The binder covers a mixed surface on a bacterial transporter substrate-binding domain-containing protein: one side of a helix, the neighboring strands, and loops that offer charged side chains and exposed backbone. All structures and binding effects here come from calculation, not experiment.

Target sequence: YYSNKLQFIAPKATKDFKTDAAYLKGKVSGAQRATLAGTYLEDKLPETEAKLYDTQENAYLDLTSGRLDGMLADKYVQYEWLKSKDGSAYEFKGD

Starting binder, a 93-residue minibinder: SEEEIIRQIYKKMAIAVVLFKRVMAMYLKKAKNAKDEKERKKYLTLLGFNKQDMPETFGFAYSVLRNGASEAKLKKALRKLKIMIRLQRRILQ

Modelled complex:
Amino acid sequence: YYSNKLQFIAPKATKDFKTDAAYLKGKVSGAQRATLAGTYLEDKLPETEAKLYDTQENAYLDLTSGRLDGMLADKYVQYEWLKSKDGSAYEFKGD
Amino acid sequence: SEEEIIRQIYKKMAIAVVLFKRVMAMYLKKAKNAKDEKERKKYLTLLGFNKQDMPETFGFAYSVLRNGASEAKLKKALRKLKIMIRLQRRILQ
């Protein structure tokens, strides 16, 4: 149920970005601490290098700085950010 | 071999220290030259993210080396160091 509300985003330029555990092994994946996305990274994707942030804004900031390969969050929250100027180079990955 | 993994950990730690100093200097310069307070705060926040990486990654590496940990934990420490160096280089390019 709640995994259907979560979706990765990553740069449009990364055309082959996948969301399976094998691909994300060794990738740097961001999420907000103490959210469903953050818990999912820790519990279901233990081989990704998770970076957790106090706020969603800080996660987006570090994504755009180039330190994250992708990030996970509620897809309805992410949809609004992707429409913004700062999110224009990013897109949903996987399903 | 375990001995080679340990040698690589020490080598990567030395590299990471050099790159860390360069990343910090870069963000401090960007903050000093920022056009407004919003931009200055952005660079100081990014500096903070990078500053936190060192004690986490080095703390784990030192713990693994000191406690005679498994080959799996040694490989994990090396992987975390390689990731940190990759990010530092990406930022500096």

The binder's second helix lays Leu46 and Phe49 against the target's helix, while Asp53 pairs with the target's Lys51 and Arg67. Its third helix reaches the loops, where Arg86 and Arg90 pair with the target's Asp69. Every mutation is in the binder, and each mutant is compared with the parent, the best design so far.

## Position 42

Q: What does reversing a charge with Lys42Glu do?

A: The mutant is predicted to bind better and becomes the parent. Either side chain rests against the target's Leu61. Elsewhere, the binder's Glu56 no longer sits close to the target's like-charged Glu49, and its Phe49 loses touch with the target's Leu61. Reduced repulsion might contribute, but the local contact explains nothing.

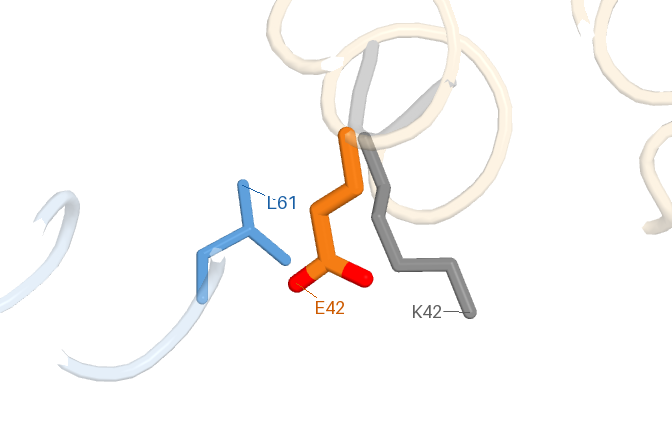
Lys42Glu beside the target's Leu61, with the old side chain gray, the new one orange and target residues blue. Each close-up shows one of several predicted models, with close polar atoms joined by dashes; the text goes by what most predictions agree on, which may be fewer bonds.

## Position 2

Q: How does Glu2Ser, in the first helix, fare?

A: It is predicted to be harmless but no improvement, so the parent stays. Neither residue makes lasting contact with the target. A salt bridge appears between the binder's Arg79 and the target's Glu49, without evident benefit.

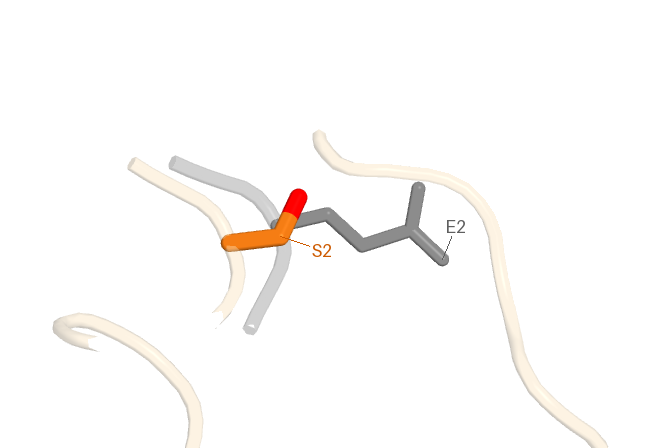
Glu2Ser, with no target residue near enough to draw.

## Positions 46 and 90

Q: What happens with Leu46Arg+Arg90Trp?

A: The mutant scores far below the parent, and the calculation cannot place it reliably. Leu46 lay against the target's Leu61, Asp62 and Ser65. Arg90 bridged to the target's Asp69 and hydrogen-bonded to the backbone of Gly66 and Leu68. One mutation puts charge into a packing site and the other removes it from a salt bridge, so either could be responsible.

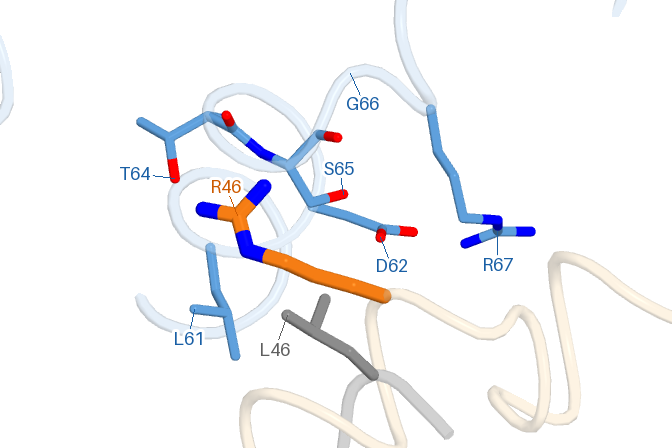
Leu46Arg, laid onto the parent's pose, near the target's Leu61, Asp62 and Ser65.

## Positions 53 and 87

Q: Where does Asp53Gln+Leu87Phe leave the design?

A: It underperforms badly in silico. Neutral Gln53 trades salt bridges with the target's Lys51 and Arg67 for a hydrogen bond to Arg67. Phe87 keeps contact with the target's Arg67 but exchanges Val28 for Gly66. The binder's Arg86 also loses its backbone hydrogen bond, and Arg90 its salt bridge. Lost charge pairing and added bulk are both plausible causes.

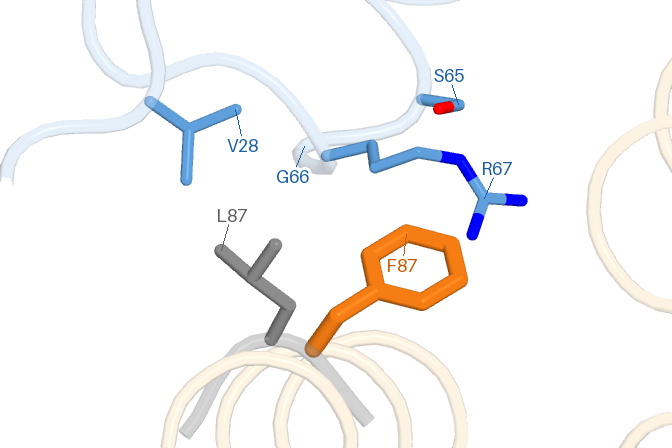
Leu87Phe among the target's Val28, Gly66 and Arg67.

## Position 90

Q: Arg90Lys keeps the positive charge. What is the result?

A: The mutant is predicted to bind worse. Lysine still touches and hydrogen-bonds to the target's Gly66, but loses the links to Asp69 and the Leu68 backbone. The binder's Arg86 also lets go of the target's Gly26. Arginine's broad guanidinium group can probably reach several partners at once in a way that lysine's amine cannot.

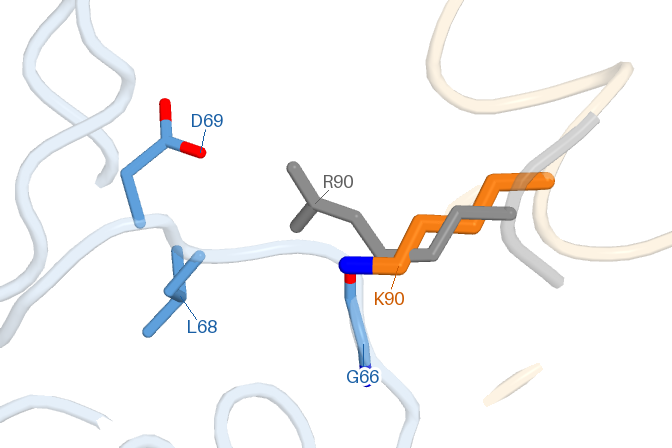
Arg90Lys with the target's Gly66, Leu68 and Asp69.

## Position 49

Q: How does the calculation treat Phe49Met?

A: It strongly disfavors the mutation. Methionine meets the same target residues, Tyr53, Asn58 and Asp62, yet the binder shifts and its Ile83 leaves the target's Gly26 and Glu49. A flexible chain may seat the helix less well than a flat, rigid ring.

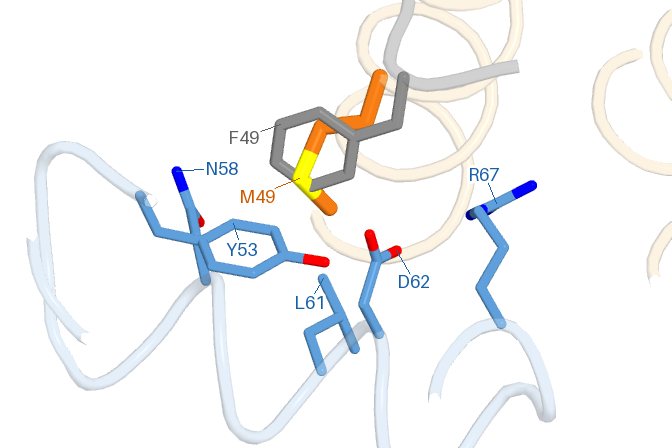
Phe49Met near the target's Tyr53, Asn58 and Asp62.

## Positions 46 and 49

Q: What comes of Leu46Trp+Phe49Asn?

A: The pair is predicted to be very harmful, and no dependable binding geometry emerges. Both original side chains lay along the target's helix, sharing Asp62. Tryptophan may crowd that surface while small, polar asparagine leaves the ring's space unfilled, but their effects cannot be separated.

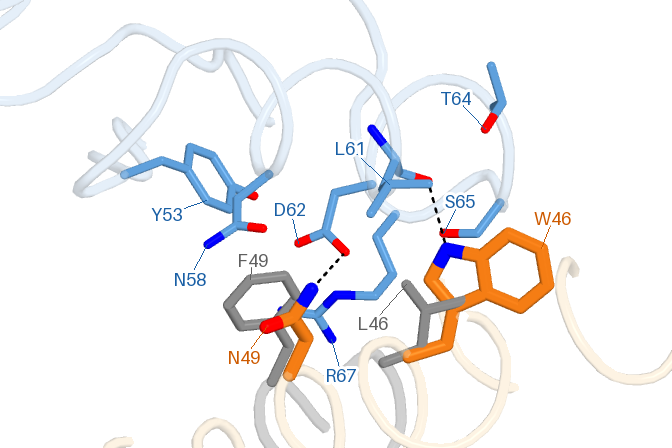
Leu46Trp+Phe49Asn with the target's Tyr53, Asn58, Leu61, Asp62 and Ser65.

## Positions 86 and 90

Q: What about Arg86Lys+Arg90Asn?

A: This mutant scores far below the parent, with its placement uncertain. Both arginines paired with the target's Asp69 and hydrogen-bonded to loop backbone, Arg86 at Gly26 and Arg90 at Gly66 and Leu68. Lysine has fewer hydrogen-bond donors, and asparagine is short and neutral, so together they likely cannot sustain that network.

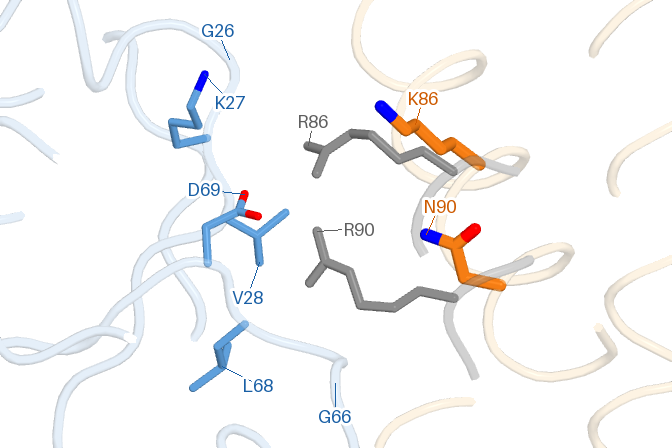
Arg86Lys+Arg90Asn near the target's Gly26, Gly66, Leu68 and Asp69.

## Positions 83 and 87

Q: What do the smaller side chains of Ile83Thr+Leu87Val bring?

A: The mutant outperforms the parent by a wide margin in silico and replaces it. Ile83 leaned on the target's Gly26 and Glu49, whereas Thr83 hydrogen-bonds to the Gly26 backbone. Val87 keeps the target's Arg67 and gives up Val28. The backbone of the binder's Phe49 gains a hydrogen bond to that same Arg67, and its Arg79 meets the target's Lys25, despite their like charges. Less bulk may let the binder settle closer, though neither mutation can be credited alone.

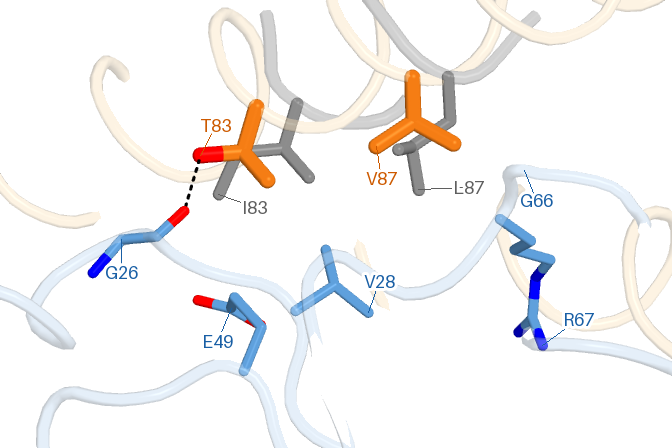
Ile83Thr+Leu87Val with the target's Gly26, Val28, Glu49 and Arg67.

## Positions 46 and 90

Q: How does this parent respond to Leu46Thr+Arg90Lys?

A: It is predicted to bind far worse, with no trustworthy placement on the target. Threonine offers less nonpolar surface where Leu46 met the target's Leu61, Asp62 and Ser65. Arg90Lys alone was already disfavored in the previous parent, where it lost the bridge to the target's Asp69, so threonine's share is unknown.

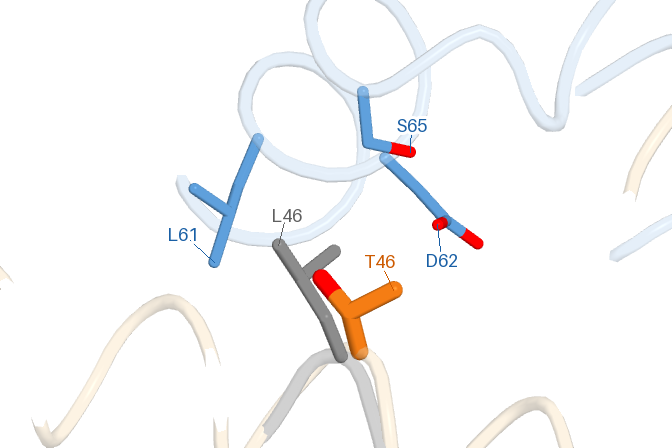
Leu46Thr, laid onto the parent's pose, beside the target's Leu61, Asp62 and Ser65.

## Position 49

Q: What is the effect of Phe49Asp?

A: The mutant is heavily disfavored by the calculation. Aspartate keeps the backbone hydrogen bond to the target's Arg67 and touches that residue, but loses Tyr53 and Asn58 and brings negative charge up against Asp62. Lost ring packing and repulsion probably add together.

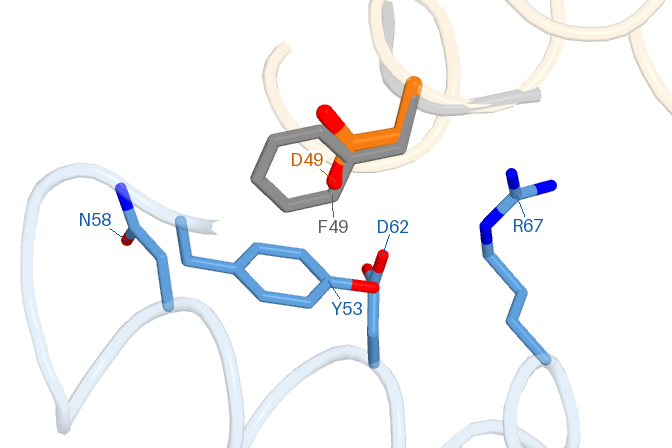
Phe49Asp among the target's Tyr53, Asn58, Asp62 and Arg67.

## Position 87

Q: Does the longer side chain of Val87Met change anything?

A: Yes, the mutant scores below the parent. Methionine retains the target's Arg67 and reaches Val28, as leucine once did. An added contact need not be a gain, and this site seems to prefer a compact residue.

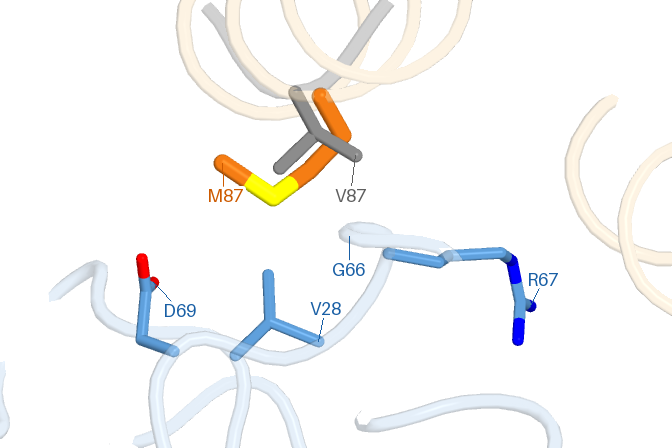
Val87Met near the target's Val28 and Arg67.

## Positions 42 and 53

Q: How do the aromatic rings of Glu42Phe+Asp53Tyr perform?

A: They underperform severely in silico. Phe42 touches the target's Leu61, as glutamate did. Tyr53 in the binder lies against the target's Lys51 and Arg67 but cannot form aspartate's salt bridges. That Arg67 gains a hydrogen bond with the binder's Asn50 and loses the one with its Phe49 backbone. The missing charge is a likely cause, though it is not isolated.

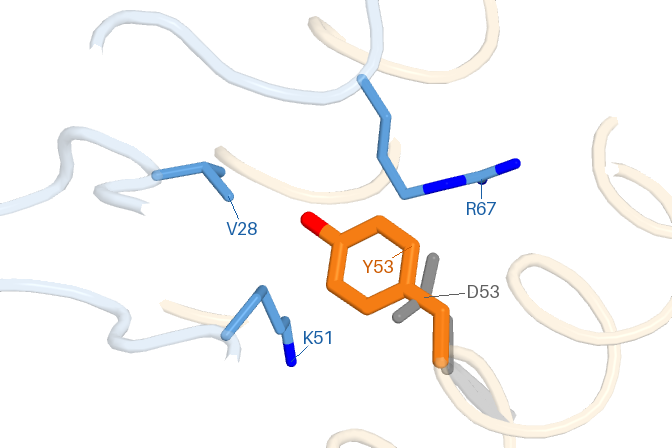
Asp53Tyr with the target's Lys51 and Arg67.

## Position 49

Q: How does Phe49Leu compare with the parent?

A: It is predicted to bind worse. Leucine keeps the target's Tyr53 and Asp62 but loses Asn58 and the backbone hydrogen bond to Arg67. The binder's Asn50 engages that arginine instead, while its Arg79 loses the target's Gly26 and Glu47. Nonpolar character apparently cannot substitute for the ring's shape.

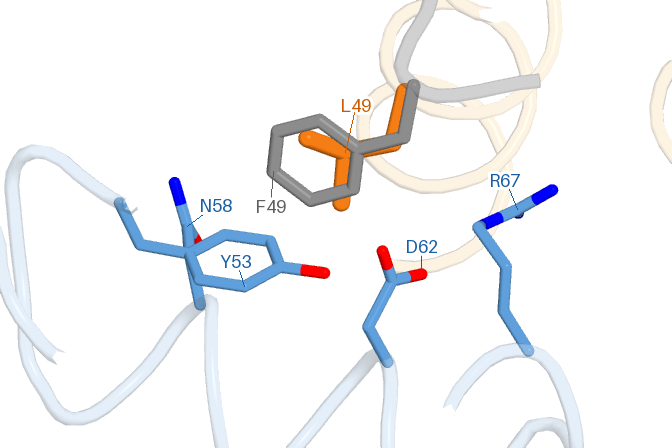
Phe49Leu near the target's Tyr53, Asn58, Asp62 and Arg67.

## Positions 79 and 83

Q: What follows from Arg79Asp+Thr83Leu?

A: The calculation disfavors the pair. Arg79 touched the target's Lys25 and Gly26 and bridged to Glu47, whereas Asp79 holds no lasting contact. Leu83 swaps the hydrogen bond to the target's Gly26 for packing against Val28 and Glu49. Removing the like-charge encounter with Lys25 seems not to repay these losses.

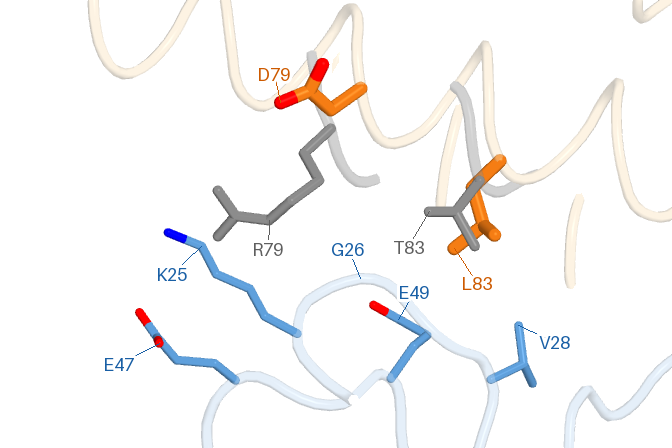
Arg79Asp+Thr83Leu with the target's Lys25, Gly26, Val28, Glu47 and Glu49.

## Position 49

Q: Phe49Tyr adds a hydroxyl to the ring. How does it fare?

A: The mutant scores below the parent. Tyrosine preserves phenylalanine's contacts and adds a hydrogen bond to the target's Asn58, so the contacts do not explain the result. Stripping water from the hydroxyl may cost more than the bond returns.

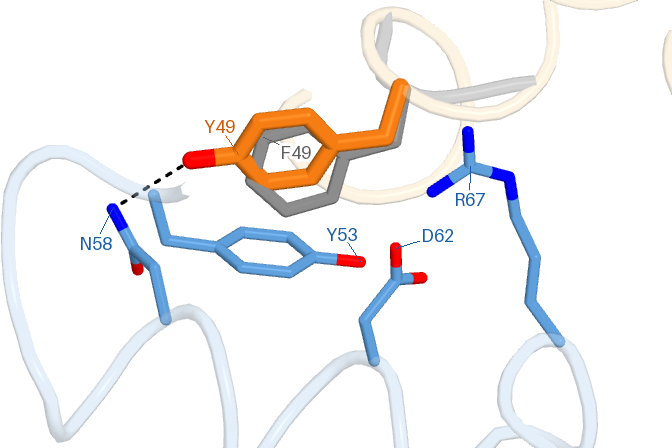
Phe49Tyr among the target's Tyr53, Asn58, Asp62 and Arg67.

## Position 91

Q: What does Ile91His do near the end of the third helix?

A: It is predicted to be very harmful. Isoleucine rested on the target's Arg67. Histidine does too, while also touching Gly66 and hydrogen-bonding to the Ser65 backbone. These gains leave the outcome unexplained, though a branched nonpolar group may suit the hydrocarbon stretch of that arginine better than a polar ring.

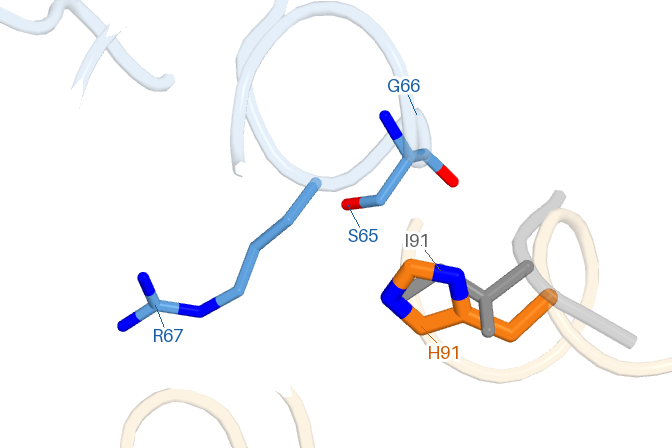
Ile91His beside the target's Ser65, Gly66 and Arg67.

## Positions 42 and 83

Q: What is the outcome of Glu42Leu+Thr83Gln?

A: The mutant is predicted to bind much worse. Leu42 still meets the target's Leu61. Gln83 keeps the hydrogen bond to the target's Gly26 and extends to Val28 and Glu49. Meanwhile the binder's Leu46 loses the target's Asp62, and its Phe49 loses the backbone bond to Arg67. Extra length at position 83 may hold the helices away, but Leu42 could also contribute.

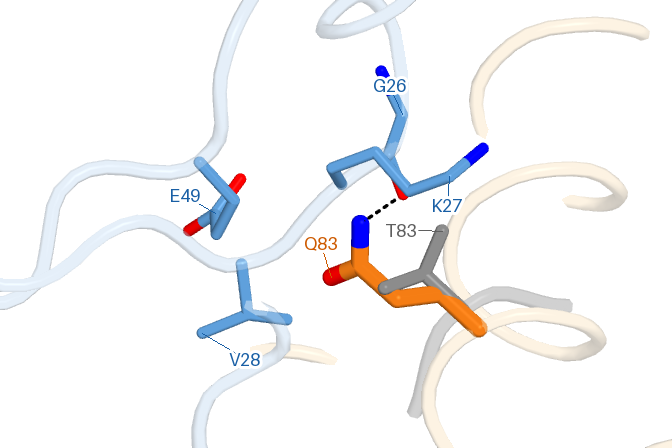
Thr83Gln with the target's Gly26, Val28 and Glu49.

## Position 42

Q: What happens when Glu42Lys restores the starting residue?

A: The mutant scores about level with the parent, which is retained. Contact with the target's Leu61 persists, and the binder's Asn50 now touches the target's Arg67. The earlier advantage of glutamate therefore either depends on the rest of the design or was not robust.

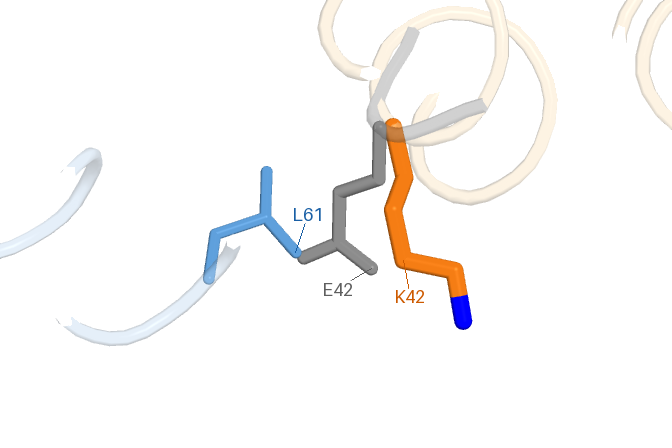
Glu42Lys beside the target's Leu61.

## The resulting design

The best design carries Lys42Glu+Ile83Thr+Leu87Val. It is predicted to bind far better than the start, and its interface is modelled with confidence.

Final sequence: SEEEIIRQIYKKMAIAVVLFKRVMAMYLKKAKNAKDEKERKEYLTLLGFNKQDMPETFGFAYSVLRNGASEAKLKKALRKLKTMIRVQRRILQ

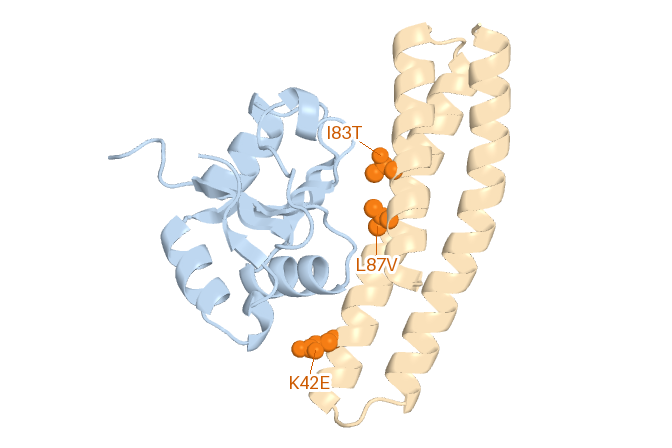
The final complex, with the target pale blue, the binder pale orange and side chains that differ from the start as orange spheres.

## What this target wants

On the binder's second helix, the predictions favor phenylalanine at 49, against the target's Tyr53, Asn58 and Asp62. Flexible, aliphatic, acidic and hydroxyl-bearing replacements all score lower. They also favor keeping Leu46 against the target's helix and Asp53 paired with its Lys51 and Arg67, although these were changed only alongside other positions. Position 42 accepts either glutamate or lysine.

On the third helix, the predictions favor arginine at 90 and, on less direct evidence, at 86, both linking the target's Asp69 to its loop backbone. Arg79, paired with the target's Glu47, is also worth keeping, though it was never changed alone. Small Thr83 suits the target's Gly26 backbone, while compact Val87 and nonpolar Ile91 suit its Arg67.

The changes to avoid are added bulk at 83 or 87, loss of the charge pairs around the target's Arg67 and Asp69, and polar replacements at 49 or 91, even when they offer a new hydrogen bond.